# An antibody Fv against a heavy-metal-associated domain

A cysteine sat at the centre of this site, the first of the two in the Cys-X-X-Cys motif typical of heavy-metal-associated domains. The target was a protein containing such a domain, from an Acidobacteriota bacterium, and the binder was an antibody Fv. Nothing was measured experimentally; all structures and binding effects were computed.

Target sequence: MNRKPAVITAALLIAVSPAVGEQGKKADPAAPAAATLQLTQCALKVGGMTCSACEENVQKGLLKVDGVKSAKADAKTGEVVVKYDSKKTTPEKIVAAFNQSSTGYRAEVPKPKGQ

Starting Fv: VH: EVQLLQSGAELVRPGALVKLSCKASGFTSSGNGIHWVKQRPEQGLEWFGWINIGTDDKIYDPKFQGKASITADTSSNTAYLQLSSLTSEDTAVYYCAGQDDKRLTMDYWGQGTSVTVSS VL: DVLMTQTPLSLPVSLGDQASISCRSSQSLLSSSGNNYLEWYLQKPGQSPKLLIYKASNRYSGVPDRFSGSGSGTDFTLKISRVEAEDLGVYYCFQKMGPPLTFGGGTKLEIK

Folding the sequences together gives this model.
């Protein structure tokens, strides 16, 4: 049963150094390609955003989670859109880390709408 | 022309239950946040709860859990406040206040509903 | 909970006076982004409260410029440069940093 949220993968390619010069020799620039970020997007639900500061408090708390690159919270819907490095973390790990933080908010991965 | 129209005054006996309404109109989007504020006679304002009408997410001041029950009907864009086990301490004006979608400030206030608990 | 303490409780004035109302919070209202989540409300006699100031210093739409808010962290001030009759009523500070949301005890602005 695969209940993962909608995930949009954005690959950020970091320019590889051609310091070794020629294509096809052992000096392949493959090592800089290991720095390629795999940015993926998910949507989380966070309740209790009743205050004017609540969106930024939730966003700051999520940004402290390893692998999270951006967070955009919408108090009207309770939805938080998170972009993260999929090589470092998953939505479930993000929620676990955030819920253990001192922000006082609880996030959850939304269940699929018949997906 | 955002408006919050609250239900009429209530005169009730101790131990009773009362349900107040707050109908929102003129909002351009669903999912409006509605705050509830109590003001006892000759006293200050006391926030005690909030509901997101669109998501049914709600928060209470812990001092009011068990006393107040906040609900909503999305189809009528109406928030409700139920007060139970009424005592003289519940005699107050009860305001609903609608929040702005972006600032989340309490921009729009109902006229208040007076509840009098009389023995 | 964040305690909000207002002083004075009552502020008698003559029309045209400058008025100054203080609000102190038990915890900082200054967010990591540099915003102070402190609001001011006025409740005129017999009326519902009205928003005056948000984020400590921003006037709400339609609020006259004789109202100004200042302060940061735990100490905030509302000033009225020239009090008019329509300014009379009870002023409340209100924190929007996190639930439970809390009002100050109020400051009654009244004629001497």
């Amino acid at each position: 049963m695969n209940r993962k949220p909608a995930v949009i993968t954005a690959a950020l390619l970091i320019a590889v150094s051609p310091a070794v010069g020629e294509q096809g020799k052992k000096a392949d620039p493959a090592a800089p390609a290991a720095a390629t970020l795999q940015l993926t997007q998910c949507a989380l639900k966070v309740g209790g955003m009743t205050c004017s500061a609540c969106e930024e408090n939730v966003q700051k708390g999520l940004l402290k989670v390893d692998g999270v690159k951006s967070a955009k919270a919408d108090a009207k819907t309770g939805e938080v859109v998170v972009k993260y490095d999929s090589k470092k973390t998953t939505p479930e790990k993000i929620v676990a880390a955030f819920n253990q933080s001192s922000t006082g908010y609880r996030a959850e991965v939304p269940k699929p709408k018949g997906q | 022309e955002v408006q919050l129209l609250q239900s009429g005054a209530e005169l009730v006996r101790p131990g009773a239950l009362v349900k107040l309404s707050c109908k929102a109109s003129g909002f351009t989007s669903s999912g409006n946040g509605i705050h509830w504020v109590k003001q006892r006679p000759e006293q200050g304002l006391e926030w005690f709860g909030w509901i997101n009408i669109g998501t049914d997410d709600k928060i209470y001041d812990p001092k009011f859990q068990g006393k107040a029950s906040i609900t909503a009907d999305t189809s009528s864009n109406t928030a409700y406040l139920q007060l139970s086990s009424l005592t003289s301490e519940d005699t107050a004006v009860y305001y609903c206040a609608g929040q702005d979608d972006k600032r989340l400030t309490m921009d729009y206030w109902g006229q208040g509903t007076s509840v009098t608990v009389s023995s | 909970d964040v305690l909000m303490t207002q002083t004075p409780l009552s502020l008698p004035v003559s029309l045209g006076d400058q008025a100054s109302i203080s609000c102190r919070s038990s915890q900082s209202l200054l967010s990591s982004s540099g915003n102070n989540y402190l609001e001011w409300y006025l409740q005129k006699p017999g009326q519902s409260p009205k928003l005056l100031i948000y984020k400590a210093s921003n006037r709400y739409s339609g609020v006259p410029d004789r109202f100004s808010g200042s302060g940061s962290g735990t100490d905030f001030t509302l000033k009225i440069s020239r009090v008019e009759a329509e300014d009379l009523g009870v002023y409340y500070c209100f924190q929007k940093m996190g639930p439970p949301l809390t009002f100050g005890g109020g400051t009654k602005l009244e004629i001497k």

Numbering runs sequentially along each chain, without an antibody numbering scheme. Binder residues carry HC (heavy chain) or LC (light chain), and unmarked residues belong to the target. Each variant was built on, and compared with, the best design so far, called the parent sequence.

## The Cys51 loop and adjoining helix

The site comprised a loop from Gly48 to Ser52, a helix beginning at Ala53, and a second loop from Ala75 to Thr77.

The first variant was LC p.Met97Glu/p.Leu101Ser, in CDR-L3. LC Met97 had hydrogen-bonded to Asn57 through its backbone, while LC Leu101 grazed Thr50 and Cys51. Checked in silico, the pair looked like a wash, and the parent sequence stayed. The glutamate only brushed the target and the serine made no steady contact. A new hydrogen bond from LC Asn35 to Glu56 may have offset these losses.

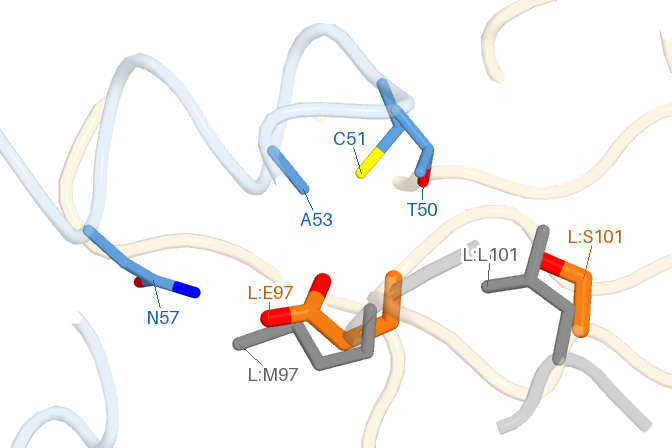
LC p.Met97Glu/p.Leu101Ser near Thr50, Cys51, Ala53 and Asn57, with old side chains in gray, new ones in orange and target residues in blue. Only one of the repeated predictions is pictured each time, with dashes for its possible hydrogen bonds; the text goes by what most predictions agree on, which may be fewer bonds.

In HC p.Thr55His/p.Leu104Trp, the original threonine had rested against Thr77, and the leucine against Cys51 and Ser52. By the model's reckoning, this variant was a far weaker binder than the parent sequence and was dropped. It could not be placed reliably on the target. Either larger ring might have crowded the interface, but no contacts could confirm that.

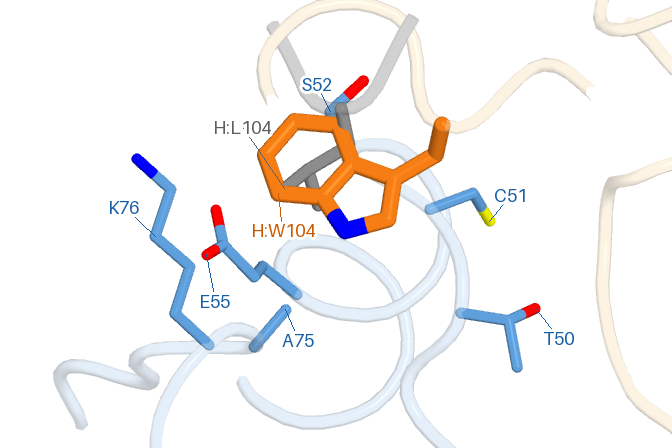
HC p.Leu104Trp beside Cys51, Ser52, Glu55 and Lys76.

HC p.Arg103Ser/p.Leu104Thr put small polar residues into CDR-H3, where HC Arg103 had made a backbone hydrogen bond to Ser52 and HC Leu104 had supplied packing. This was likely a setback, and it was not kept. The threonine's backbone took over the bond to Ser52, while the serine had no lasting contact. Losing the leucine's nonpolar cover over Cys51 and Ser52 was a plausible cost.

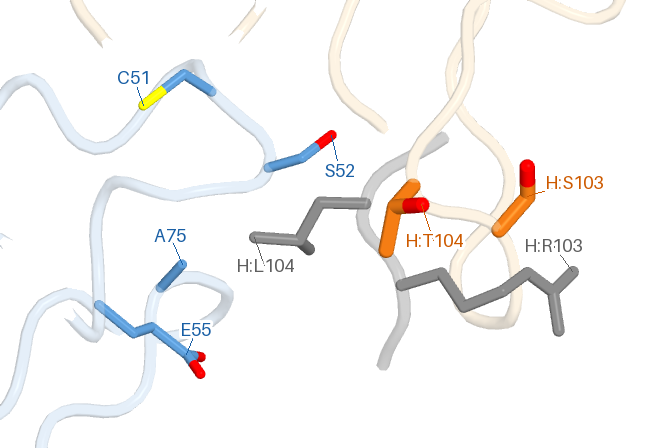
HC p.Arg103Ser/p.Leu104Thr with Cys51, Ser52, Glu55 and Ala75.

LC p.Ser33Trp/p.Gly98Ile replaced a serine hydrogen-bonded to Glu56 and a glycine at the edge of Cys51. In simulations of the complex, the variant bound much less favorably than the parent sequence, which was retained. No dependable binding position emerged. The tryptophan removed a hydroxyl suited to a carboxylate, and the branched isoleucine may have strained CDR-L3, but their effects could not be separated.

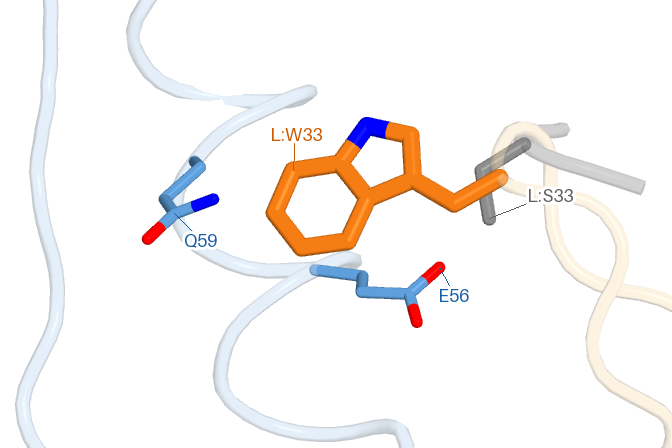
LC p.Ser33Trp near Glu56 and Gln59.

## The acidic face at Glu55 and Glu56

Next came HC p.Leu104Tyr/LC p.Ser32Pro. The leucine had lain against Cys51 and Ser52, and the serine had only skimmed Glu56 and Lys60. On computational assessment, this looked like an upgrade, and it became the parent sequence.

HC Tyr104 packed against Ser52, Glu55, Ala75 and Lys76 and hydrogen-bonded to Glu55. Tyrosine offers a flat ring tipped with a hydroxyl, apt for a surface that mixes carbon atoms with a carboxylate. LC Pro32 settled against Glu56 and Lys60, and LC Ser33 gained a backbone hydrogen bond to Glu56, perhaps because proline stiffened the loop. Either mutation, or both, could have produced the gain.

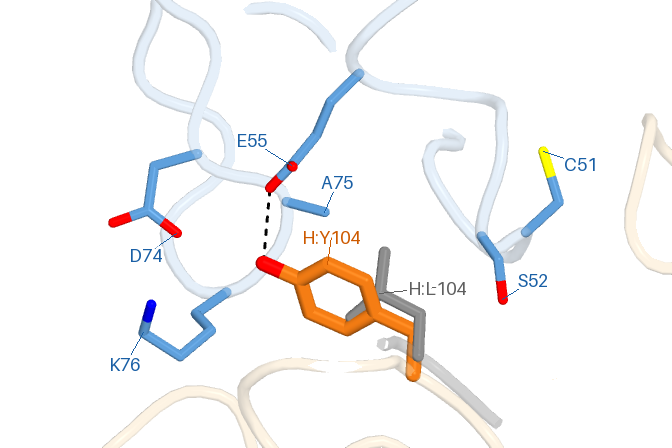
HC p.Leu104Tyr among Cys51, Ser52, Glu55, Asp74, Ala75 and Lys76.

HC p.Asp101Ser/LC p.Ser31His altered an aspartate lying against Lys76 and a serine hydrogen-bonded to Glu56. The model rated it a far weaker binder than the parent sequence, so it was discarded. Its placement was too uncertain to yield contacts. A negative charge beside the lysine was gone, and histidine may have been too large for the serine's place.

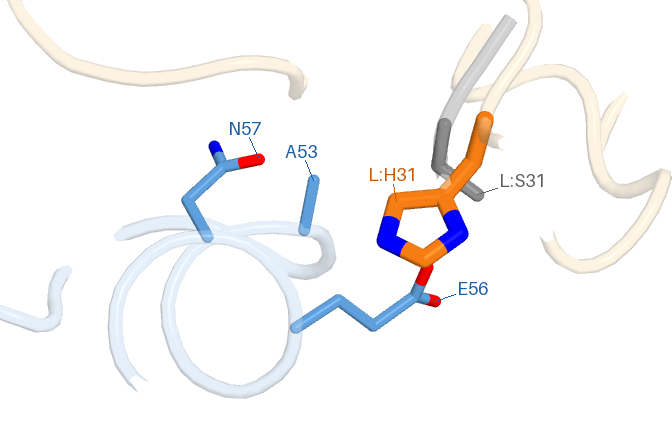
LC p.Ser31His, laid onto the earlier design's pose, with Ala53, Glu56 and Asn57.

## CDR-L3 and the start of the helix

In LC p.Gly98Gln/p.Pro99Ala, the glycine had just reached Cys51, and the proline had lightly touched Gly48, Thr50, Cys51, Cys54 and Tyr105. The pair was likely a wash and was not adopted. The glutamine still only grazed Cys51, and the alanine grazed Thr50. LC Leu101 gained packing on Cys51, while HC Tyr104 lost Lys76. These loose CDR-L3 contacts apparently carried little of the interface.

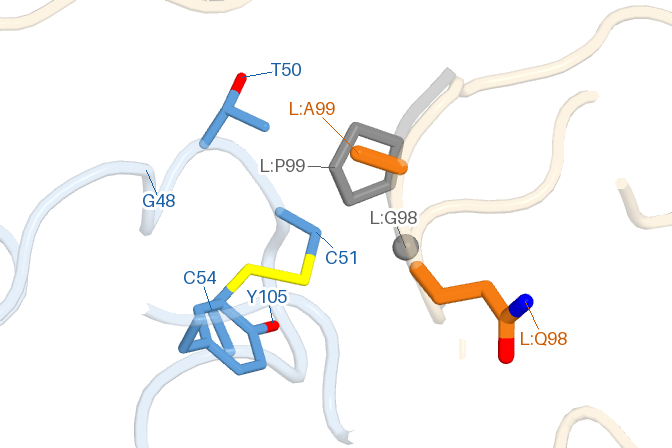
LC p.Gly98Gln/p.Pro99Ala facing Gly48, Thr50, Cys51, Cys54 and Tyr105.

LC p.Met97Val/p.Pro99Glu changed the same proline, along with a methionine that by then packed on Ala53 besides bonding to Asn57. In the modelled complex, it bound less favorably than the parent sequence and was set aside. The valine kept Ala53 but lost the Asn57 bond, and HC Tyr104 again lost Lys76. The glutamate made only glancing contacts, so it may have brought a charge to the interface without a partner.

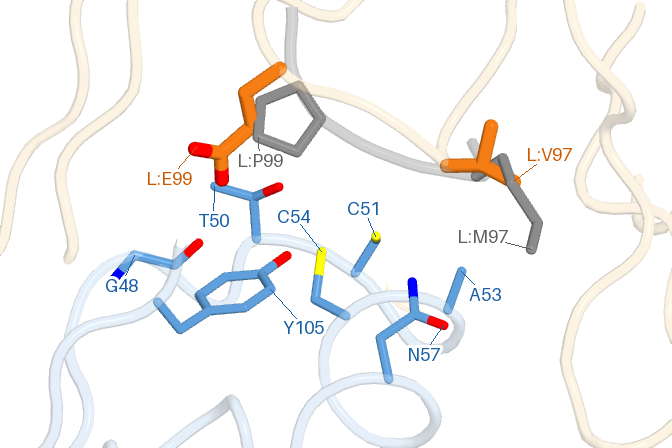
LC p.Met97Val/p.Pro99Glu with Gly48, Thr50, Cys51, Ala53, Asn57 and Tyr105.

LC p.Lys96Ala/p.Met97Val paired that valine with a different neighbour. LC Lys96 had packed on Cys51 and formed backbone-to-backbone hydrogen bonds with Ser52 and Ala53, and LC Met97 had engaged Ala53 and Asn57. Checked in silico, this looked like an improvement, and it became the parent sequence.

The alanine preserved both backbone bonds, and the valine kept both Ala53 and Asn57. LC Glu39 gained a hydrogen bond to Ser52, and LC Leu101 packed on Cys51. Removing the long, charged lysine may have let these neighbours approach. Because the valine appeared in both a predicted loss and a predicted gain, its own contribution remained unclear.

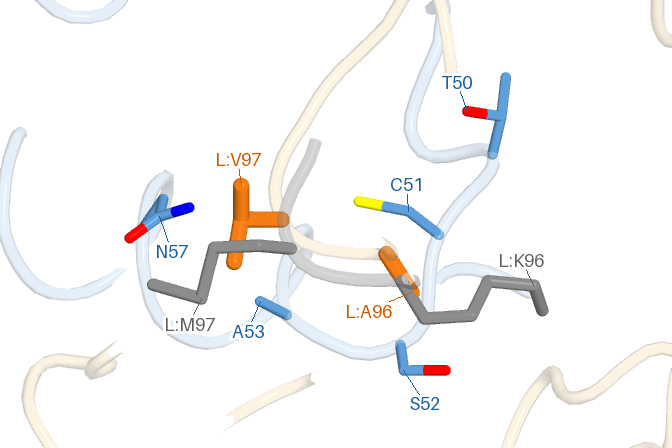
LC p.Lys96Ala/p.Met97Val alongside Thr50, Cys51, Ser52, Ala53 and Asn57.

In LC p.Tyr37His/p.Leu101Thr, the tyrosine had covered Ser52, Ala53 and Glu56 and hydrogen-bonded to Glu56, while the leucine leaned on Cys51. By the model's reckoning, the variant was a stronger binder, and it replaced the parent sequence.

LC His37 packed on Ser52 and Ala53, hydrogen-bonding to Ser52 and to the Ala53 backbone. The threonine merely brushed Thr50 and Cys51. LC Ser31 gained packing on Glu56, as did LC Pro99 on Tyr105, although HC Arg103, LC Glu39 and LC Ala96 lost their bonds to Ser52. The compact polar ring may have fitted the helix's start more closely, but it was never tested alone.

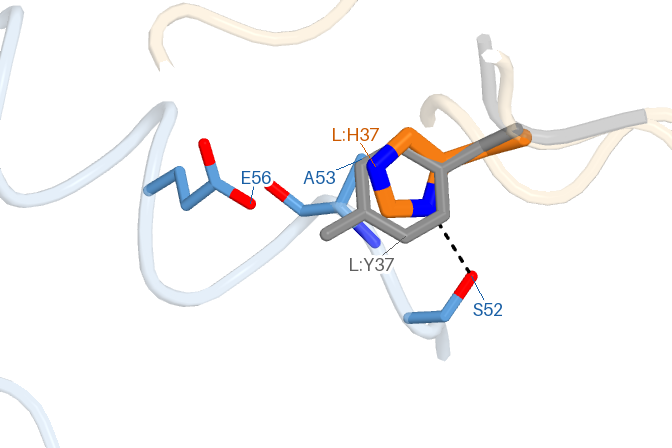
LC p.Tyr37His next to Ser52, Ala53 and Glu56.

## The heavy-chain loops and LC Ser31

HC p.Asn32Phe/p.Lys58Thr changed two residues with no steady target contact. It was likely a wash, leaving the parent sequence in place. Neither replacement engaged the target, which probably explained the indifference.

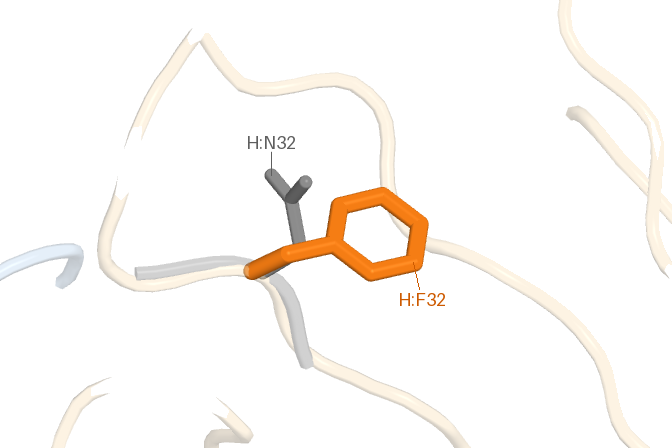
HC p.Asn32Phe, with no target residue near enough to draw.

HC p.Gly54Asn/LC p.Ser31Leu replaced a glycine without steady contacts and the serine that packed on and hydrogen-bonded to Glu56. In simulations, it bound far less favorably than the parent sequence and was rejected. The asparagine stayed off the target, while the leucine packed on Ala53, Glu56 and Asn57 without the hydrogen bond. Nonpolar contact seemed a poor substitute for a hydroxyl beside this carboxylate, though losing the glycine could also have distorted CDR-H2.

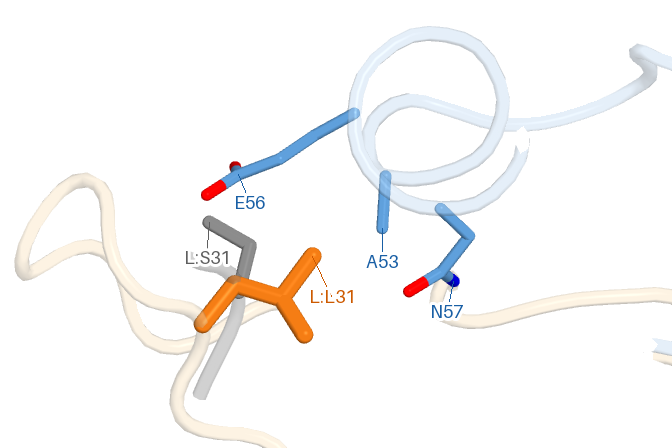
LC p.Ser31Leu against Ala53, Glu56 and Asn57.

In HC p.Gln99Glu/p.Tyr104Phe, the glutamine had hydrogen-bonded to the Thr50 backbone, and the tyrosine had spanned Cys51 to Lys76 while bonding to Glu55. The computed result looked like a large downgrade, so the parent sequence stood. The glutamate only grazed Thr50, and the phenylalanine kept Cys51, Ser52 and Ala75 but lost Glu55 and Lys76. HC Trp50 lost Met49, and a regained LC Ala96 bond to Ser52 did not compensate. Both mutations preserved shape while removing a hydrogen-bond donor, suggesting that shape alone was insufficient.

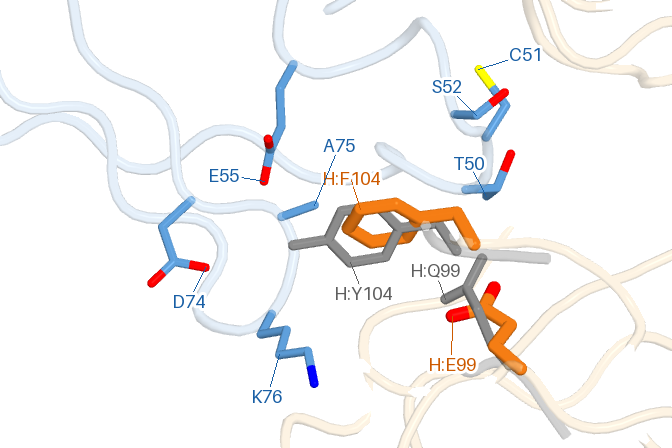
HC p.Gln99Glu/p.Tyr104Phe with Thr50, Cys51, Ser52, Glu55, Ala75 and Lys76.

HC p.Asp57Phe/LC p.Ser31Ala removed an aspartate that lay on Gly47 and bonded to the Gly48 backbone, together with the serine hydroxyl facing Glu56. The model judged it a far weaker binder than the parent sequence, and it was not kept. The phenylalanine retained only Gly47, and the alanine scarcely reached Glu56. Heavy-chain contacts with Met49, Thr50 and Thr77 also disappeared, so losing two polar anchors may have loosened the wider interface.

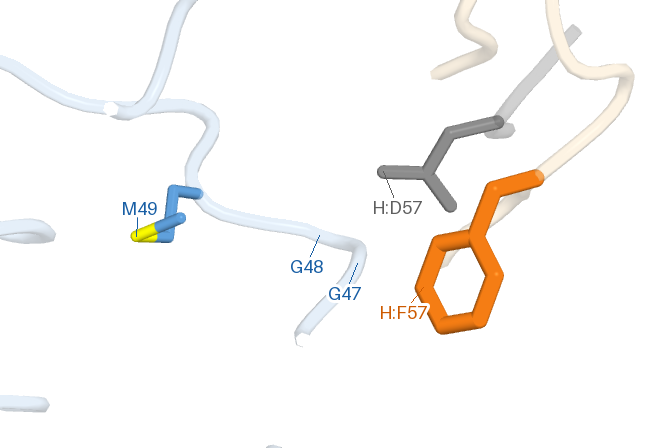
HC p.Asp57Phe beside Gly47, Gly48 and Met49.

## What the target wanted from a binder

The best design carried HC p.Leu104Tyr and LC p.Ser32Pro/p.Tyr37His/p.Lys96Ala/p.Met97Val/p.Leu101Thr. It was predicted to bind far better than the starting Fv, with a confidently modelled interface.

Final Fv: VH: EVQLLQSGAELVRPGALVKLSCKASGFTSSGNGIHWVKQRPEQGLEWFGWINIGTDDKIYDPKFQGKASITADTSSNTAYLQLSSLTSEDTAVYYCAGQDDKRYTMDYWGQGTSVTVSS VL: DVLMTQTPLSLPVSLGDQASISCRSSQSLLSPSGNNHLEWYLQKPGQSPKLLIYKASNRYSGVPDRFSGSGSGTDFTLKISRVEAEDLGVYYCFQAVGPPTTFGGGTKLEIK

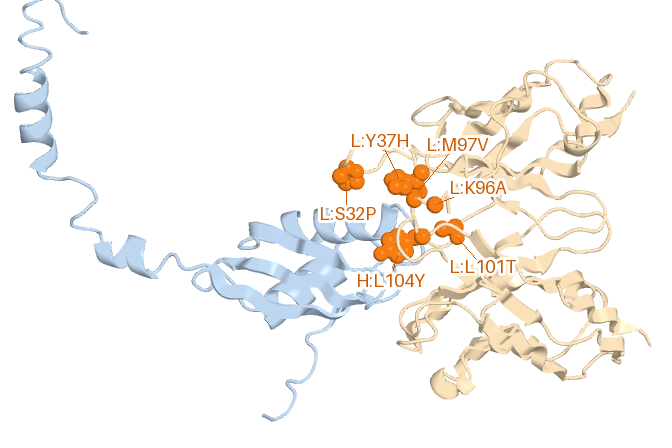
The final complex, with the target in pale blue, the binder in pale orange and side chains that differ from the start as orange spheres.

The predictions favored hydroxyls against the acidic helix: HC Tyr104 for Glu55, and LC Ser31 and LC Ser33 for Glu56, with LC Pro32 packing between them. At the helix's start, they favored the compact polar ring of LC His37, with small nonpolar LC Ala96 and LC Val97 bonding through their backbones. Along Gly47 to Thr50, the favored design used HC Asp57 and HC Gln99 to bond to exposed backbone, and HC Trp50 and HC Ile59 to pack. HC Asn52 and HC Thr55 held Lys76 and Thr77.

The predictions disfavored variants that replaced LC Ser31 or LC Ser33, put tryptophan, threonine or phenylalanine at HC 104, or introduced glutamate at HC 99 or LC 99. Since mutations came in pairs, none of these preferences was isolated. The most consistent was for serine at LC 31, where all three replacements accompanied large predicted losses.